The target is a putative 8-oxo-dGTP diphosphatase from Actinomycetes.

Target sequence: MQTNPGCVAVILTSRQEIILQHRDDKPEICWPGYWSLPGGGAEPGETPMDTVLREIKEETGVVPDEIAEVPVTPYEPAKNPPHVFLGSWDGAEQDLVLGEGQALRLFPMSQLPQKMPPHIRHYIDQLIRGVTES

Starting minibinder sequence: MKELSLSDYLLLRRKSRQMINTSKSIEELKKNLKEIAEEIFKKLGGDFEVEVSIKERKYNGKKYLSIRFYVYDISGKEIFFAANFAFRID

In silico complex, binder last:
């Protein structure tokens, strides 16, 4: 079993929207009912890029136009953060294919939902700031 | 050793896509990417060299150019930075 910290992806549309996944309400999972990023853990032999592209496709149906791992400040300095990717995709909400969780939505960068895990919001806020300041 | 900021990554990604769209051969693309990366990486200081690796890869049934930038400290000949981008081309 690999001990990689996992991968998450912030996927932006040209309309400045982010894909978020509404997690199931099951009490046995982490952050039930919260909105989070697509992502997941590595399978044997995968690089972080392999992992993130596989998980994005499985969970959302998206094949991004561009994607790269980007530097982020860790949410908790004593722990390794996940590999964080920034990708682009120019589809519409009806083109999303729900593979996990209760729903997929496009959220404007200016109107993110309140129920997000704090570390996920931390990564998203950094990337939004970088995108708007560039 | 200084690392690239997020804004530098985004600039490099944007410029790389522009070069993919306008270059007429892989050889021309590699040369243009090296030049762009050298301009951006000047912030690292010191003596350095940029090498660019371009490979066509398939992810989820689609073709991508996997572009890797390697920055070497030429005085010590050590790699001190690498970046990896994937750009869909079909």
């Amino acid at each position: 079993m690999q001990t990689n910290p996992g991968c998450v992806a912030v996927i932006l549309t040209s309309r400045q929207e982010i894909i978020l996944q509404h997690r199931d309400d099951k009490p046995e999972i982490c952050w039930p009912g919260y909105w989070s990023l697509p992502g997941g853990g590595a399978e044997p032999g995968e690089t972080p890029m392999d992992t993130v592209l596989r998980e994005i496709k499985e969970e959302t149906g998206v094949v991004p136009d561009e994607i790269a791992e980007v530097p982020v400040t860790p949410y908790e300095p004593a722990k390794n953060p996940p590999h964080v990717f920034l990708g682009s995709w120019d589809g519409a909400e009806q083109d999303l294919v729900l593979g996990e969780g209760q729903a997929l939505r496009l959220f404007p960068m200016s109107q993110l939902p309140q129920k997000m895990p704090p570390h996920i919001r931390h990564y998203i806020d950094q990337l939004i700031r970088g995108v708007t300041e560039s | 050793m200084k690392e690239l900021s997020l804004s530098d990554y985004l600039l490099l990604r944007r410029k790389s896509r522009q070069m993919i769209n306008t270059s007429k051969s892989i050889e021309e693309l590699k040369k243009n990417l090296k030049e762009i990366a050298e301009e951006i990486f000047k912030k690292l200081g010191g003596d350095f060299e940029v090498e660019v690796s371009i490979k066509e890869r398939k992810y989820n049934g689609k073709k991508y150019l996997s572009i890797r930038f390697y920055v070497y400290d030429i005085s010590g000949k050590e790699i001190f930075f690498a970046a990896n981008f994937a750009f869909r081309i079909d």

Every structure and outcome here is a computed prediction, not a laboratory measurement.

## Candidate 1: L4F and Y59D

Problem: What is the predicted effect of L4F and Y59D on binding?

Solution: Negative, so the starting design remains the template, the best design so far. In the binder's first strand, Tyr59 rests against target Met49 and Leu53. Aspartate keeps only Leu53 and sits near target Asp50, where like charges probably repel. Binder loop residue 4 also loses its faint contact with target Pro71.

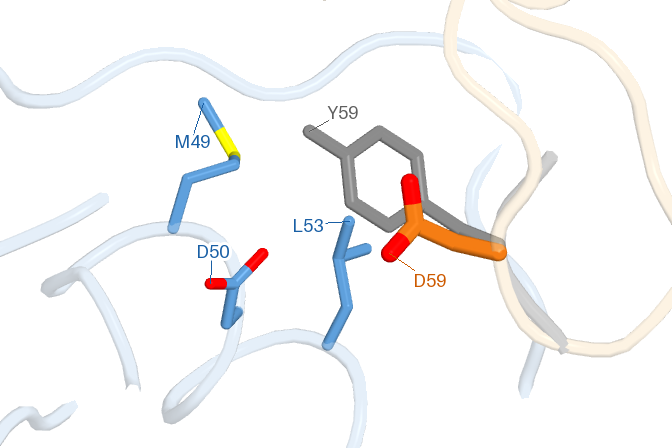
Y59D, with the old side chain gray, the new one orange, and target Met49, Asp50 and Leu53 blue. The close-ups each come from a single predicted structure, whose polar contacts are dashed; the text goes by what most predictions agree on, which may be fewer bonds.

## Candidate 2: K62E and A86L

Problem: Imagine the template with only K62E and A86L changed. How would its predicted affinity compare?

Solution: Roughly unchanged, and the template stays. In the binder's second strand, residue 62 touches target Val63 with either charge. In its third, Leu86 keeps alanine's contact with target Met49 and backbone hydrogen bond to Ile67, adding packing against Ile67 without evident benefit.

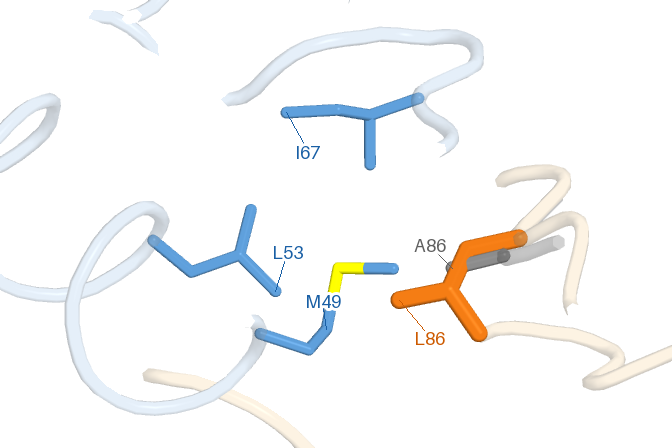
A86L beside target Met49, Leu53 and Ile67.

## Candidate 3: L4I and R88Q

Problem: With L4I and R88Q, is the binder predicted to hold on as well as before?

Solution: No, less well, and both are dropped. On the binder's third strand, Gln88 keeps the backbone hydrogen bond to target Asp65 but loses arginine's salt bridge to it, the likeliest cost. Binder Ile4 finds no lasting contact.

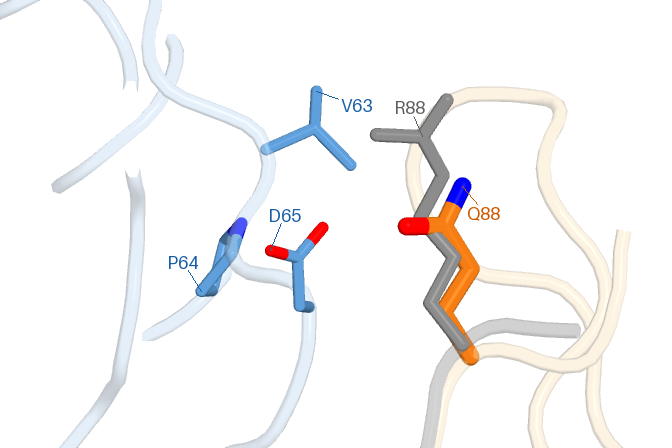
R88Q beside target Val63, Pro64 and Asp65.

## Candidate 4: Y9F and F85M

Problem: What effect do Y9F and F85M have on modelled binding?

Solution: Positive, and this becomes the template. On the binder's first helix, Tyr9 reaches only target Pro71, whereas Phe9 lies along Ala68, Glu69, Val70 and Pro71. Shedding the hydroxyl may let the ring settle against this largely nonpolar stretch.

In the binder's third strand, Met85 touches target Ala68 as phenylalanine does, and neighbouring Asn84 gains a backbone hydrogen bond with target Glu69. Binder Arg13 loses its bond to target Leu86. Neither change can take sole credit.

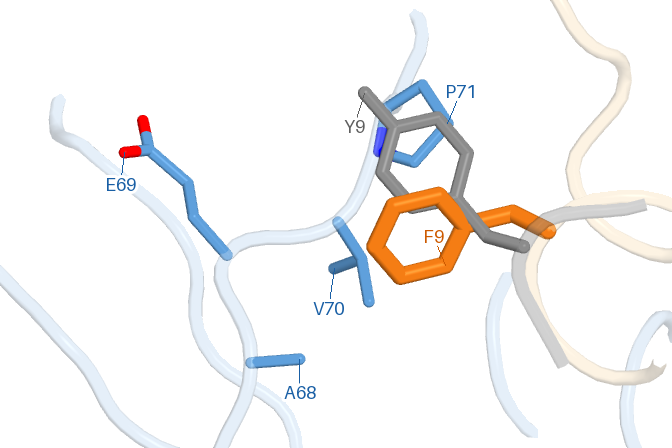
Y9F beside target Ala68, Glu69, Val70 and Pro71.

## Candidate 5: L6K and F87Y

Problem: Suppose a binder differs from the template only by L6K and F87Y. How would its affinity compare?

Solution: It is predicted to be far lower, so the template stands. On the binder's first helix, Leu6 nestles against target Val70, Leu127 and Gly130. Lysine leaves that patch to hydrogen-bond with target Gln126, probably a poor trade for nonpolar packing. Either ring at binder position 87, in the third strand, touches target Glu66.

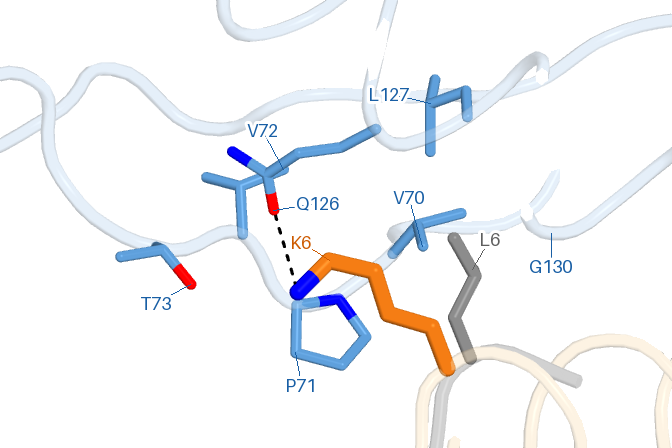
L6K near target Val70, Gln126, Leu127 and Gly130.

## Candidate 6: L6Y and Y64M

Problem: Is the L6Y and Y64M variant expected to grip as well as the template?

Solution: No, less well, and it is set aside. Binder Tyr6 keeps leucine's partners and adds a hydrogen bond to the backbone of target Pro71. In the binder's second strand, however, Met64 gives up tyrosine's contact with target Val63 and bond to the Pro64 backbone, touching Leu53 instead. Binder Phe9, Leu10 and Tyr59 also lose some packing, so the cost may be spread out.

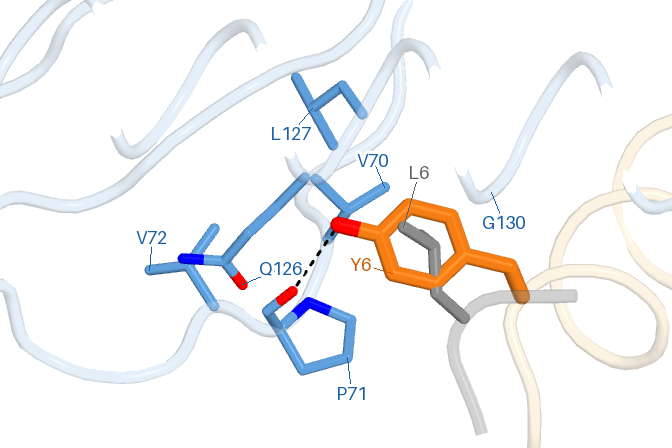
L6Y near target Val70, Pro71, Leu127 and Gly130.

## Candidate 7: L10F and Y64F

Problem: What is the computed effect of L10F and Y64F on binding?

Solution: Neutral, and neither is kept. On the binder's first helix, Phe10 adds target Leu86 to leucine's partners, Gly130 and Val131, while binder Leu6 slips off target Val70 and Gly130. Binder Phe64 still meets target Val63 but cannot hydrogen-bond to Pro64. Gains and losses may cancel.

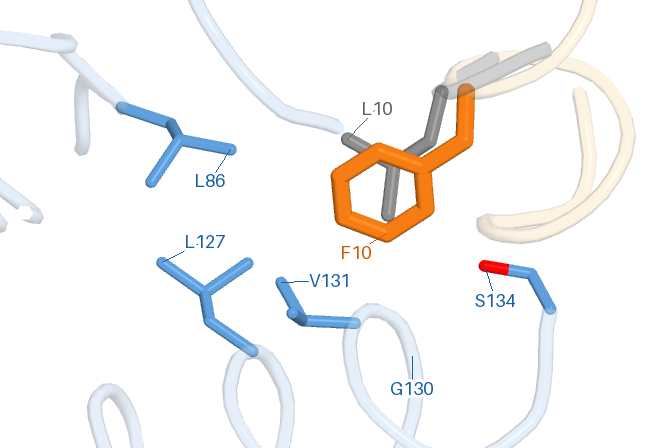
L10F beside target Leu86, Gly130 and Val131.

## Candidate 8: L10A and N84R

Problem: Picture the template carrying L10A and N84R. Where would its predicted affinity stand?

Solution: Far lower, and both are discarded. Binder Ala10 loses target Gly130 and Val131 and merely grazes Ser134. Binder Arg84 keeps the backbone bond to target Glu69 and adds a salt bridge there, which apparently cannot make up for the lost helix packing.

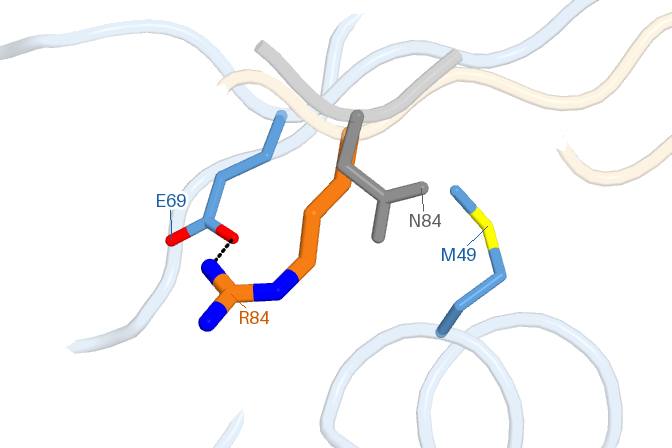
N84R beside target Met49 and Glu69.

## Candidate 9: L4V and M85Q

Problem: Does the L4V and M85Q variant still hold onto the target as well?

Solution: Yes, just as well in the prediction, and the template stays. Binder Val4 loses leucine's slight touch on target Pro71, while Gln85 meets target Ala68 as methionine does. Binder Phe9 loses much of its packing, perhaps offset by new hydrogen bonds from binder Arg13, Tyr59 and Asn84.

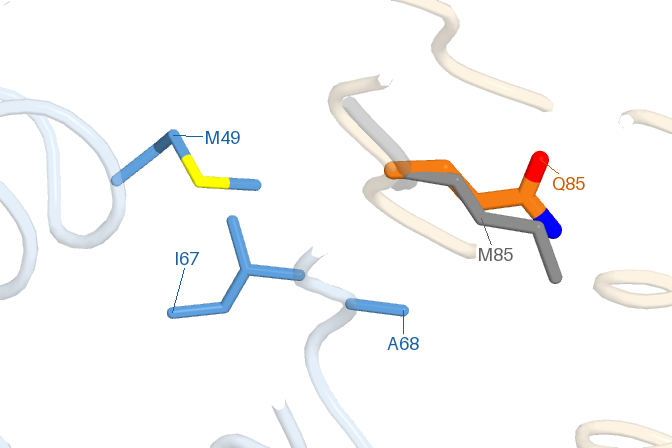
M85Q beside target Met49, Ile67 and Ala68.

## Candidate 10: L6M and Y64F

Problem: Which word describes the predicted effect of L6M and Y64F on binding?

Solution: Neutral, leaving the template in place. Binder Met6, nonpolar like leucine, keeps target Val70 and Leu127 and exchanges Gly130 for Pro71. Binder Phe64 again keeps target Val63 without bonding to Pro64, suggesting that the ring matters more than its hydroxyl.

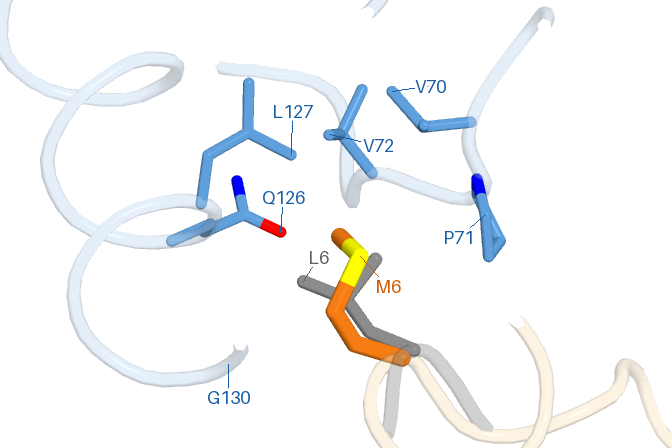
L6M near target Val70, Pro71, Leu127 and Gly130.

## Candidate 11: L10W and R17Y

Problem: Imagine changing only L10W and R17Y. How would modelled affinity compare with the template's?

Solution: It is much lower, and neither goes forward. On the binder's first helix, Arg17 forms a salt bridge with target Glu66 and a hydrogen bond to the Asp65 backbone. Tyrosine loses both and only brushes Glu66. Binder Trp10 adds target Leu86 and Leu127, but its bulk may displace binder Leu6, which leaves its usual patch. Either change could be responsible.

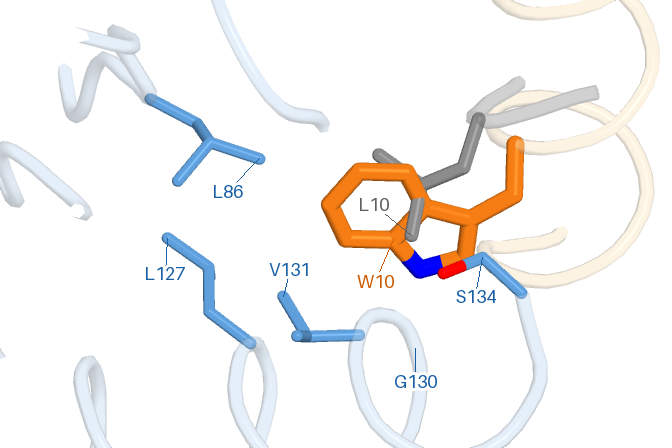
L10W beside target Leu86, Leu127, Gly130 and Val131.

## Candidate 12: L4F and L6K

Problem: With L4F and L6K, is the predicted hold as good as before?

Solution: No, it is weaker, and the template remains. Binder Phe4 skims target Pro71, as leucine does. Binder Lys6 this time keeps target Val70 and Leu127, trades Gly130 for Gln126, and bonds to the Pro71 backbone. Both Lys6 candidates lose ground, suggesting that a charge suits this nonpolar patch poorly.

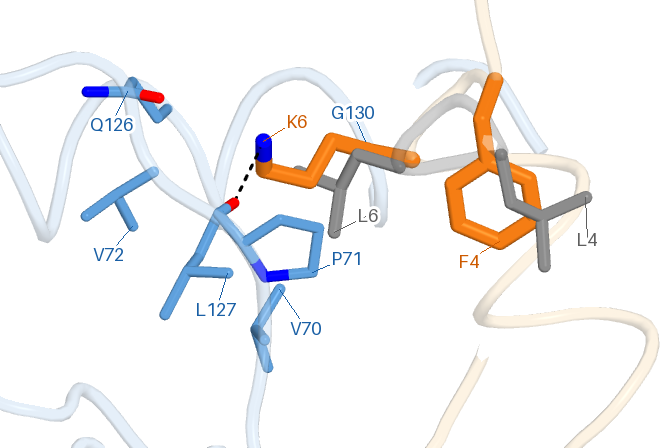
L6K and L4F with target Val70, Pro71, Gln126 and Leu127.

## Candidate 13: M85R and F87N

Problem: What is the expected effect of M85R and F87N on binding?

Solution: Strongly negative, and both are dropped. Binder residue 85 moves from target Ala68 to Leu53, while binder Asn87 loses the ring's contact with target Glu66 and scarcely reaches Asp65. Binder Arg17 also loses its hydrogen bond to Asp65. Together, these polar replacements may unsettle how the third strand sits.

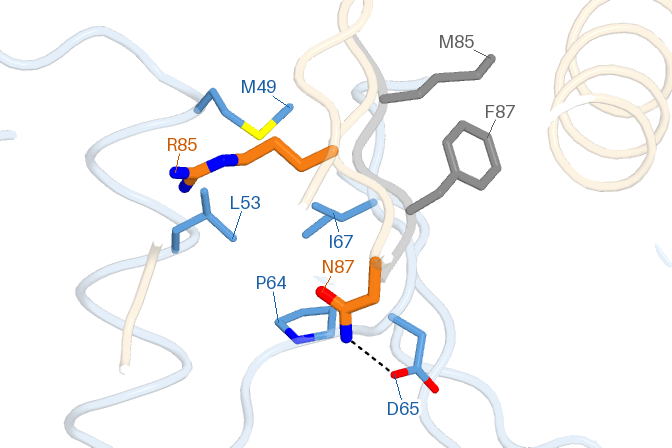
M85R and F87N with target Leu53, Asp65 and Ile67, the old binder overlaid on the new pose.

## Candidate 14: L4I and Y59W

Problem: Consider a binder differing from the template only by L4I and Y59W. How would its predicted affinity compare?

Solution: It is higher, and this becomes the template. Binder Trp59 keeps tyrosine's packing against target Met49 and Leu53 and turns a simple contact with Asp50 into a hydrogen bond. Its broad ring and NH donor seem suited to a greasy patch bordered by an acid. Binder Ile4 still only grazes target Pro71, making Y59W the likelier contributor, though it is not tested alone.

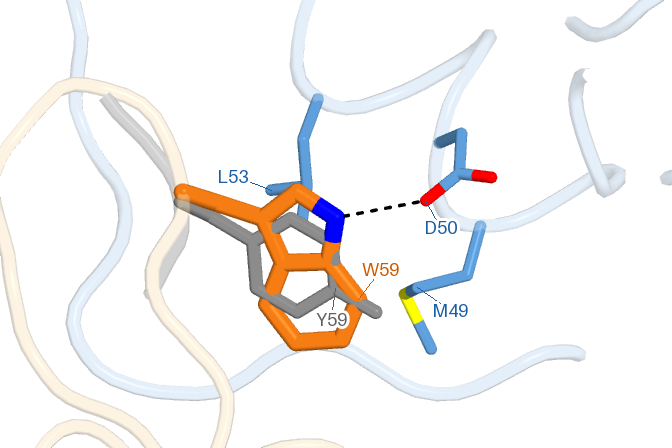
Y59W beside target Met49, Asp50 and Leu53.

## Candidate 15: F9Y and A86M

Problem: Is the F9Y and A86M variant predicted to hold on as well as this template?

Solution: No, less well, so it is set aside. Binder Tyr9 gains a hydrogen bond to the backbone of target Glu69 but loses Ala68. Binder Met86 keeps alanine's contacts and adds target Leu53, possibly crowding binder Trp59, which loses target Met49 and its bond to Asp50. The two effects cannot be separated.

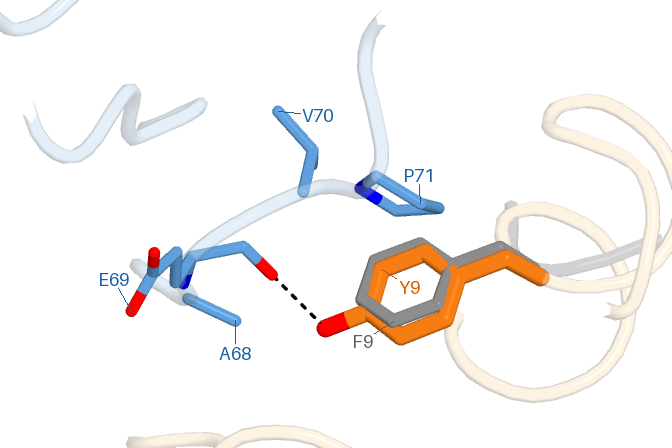
F9Y beside target Ala68, Glu69, Val70 and Pro71.

## Candidate 16: E3Q and N84Q

Problem: What is the predicted effect of E3Q and N84Q on binding?

Solution: Neutral, and the template stays. Binder loop residue 3 makes no lasting contact in either form. Binder Gln84 keeps the backbone bond with target Glu69 and also touches Met49, to no apparent advantage.

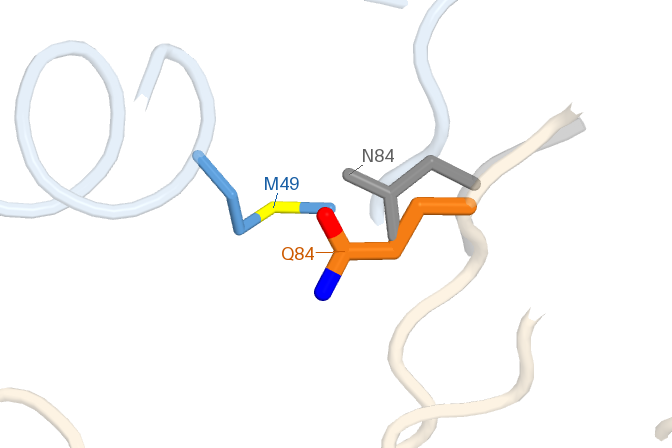
N84Q beside target Met49.

## What the target wants

The best design overall is candidate 14, which carries L4I, Y9F, Y59W and F85M. It is predicted to bind better than the start, with a confidently modelled interface.

Final sequence: MKEISLSDFLLLRRKSRQMINTSKSIEELKKNLKEIAEEIFKKLGGDFEVEVSIKERKWNGKKYLSIRFYVYDISGKEIFFAANMAFRID

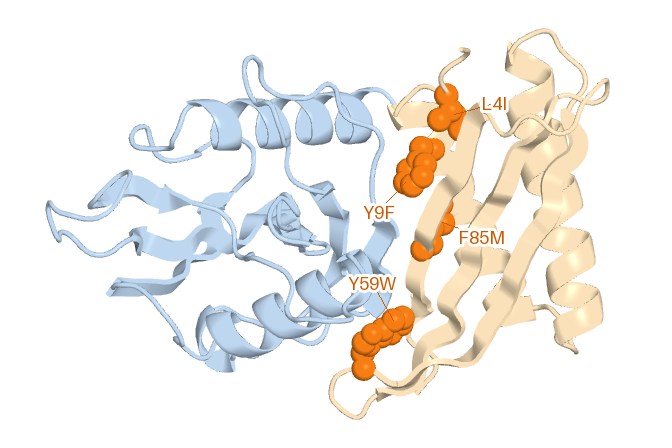
The final complex, with the target pale blue, the binder pale orange and the changed side chains as orange spheres.

On the binder's first helix, the predictions favor nonpolar side chains: leucine or methionine at 6 against target Val70 and Leu127, phenylalanine at 9 along target Ala68 to Pro71, and leucine or phenylalanine at 10 against target Gly130 and Val131. They also favor binder Arg17 and Arg88 opposite the target's acidic Glu66 and Asp65.

The binder's third strand pairs through its backbone at 84, 86 and 88 with target Glu69, Ile67 and Asp65. Here the predictions favor methionine or glutamine at 85 and phenylalanine at 87, with alanine sufficient at 86. Elsewhere they favor tryptophan at 59, spanning target Met49, Asp50 and Leu53, and an aromatic ring at 64 against target Val63.

Because the changes come in pairs, what to avoid in the binder is an inference: lysine at 6, very small or very bulky residues at 10, an acid at 59, arginine at 85 together with asparagine at 87, and the loss of Arg17 or Arg88.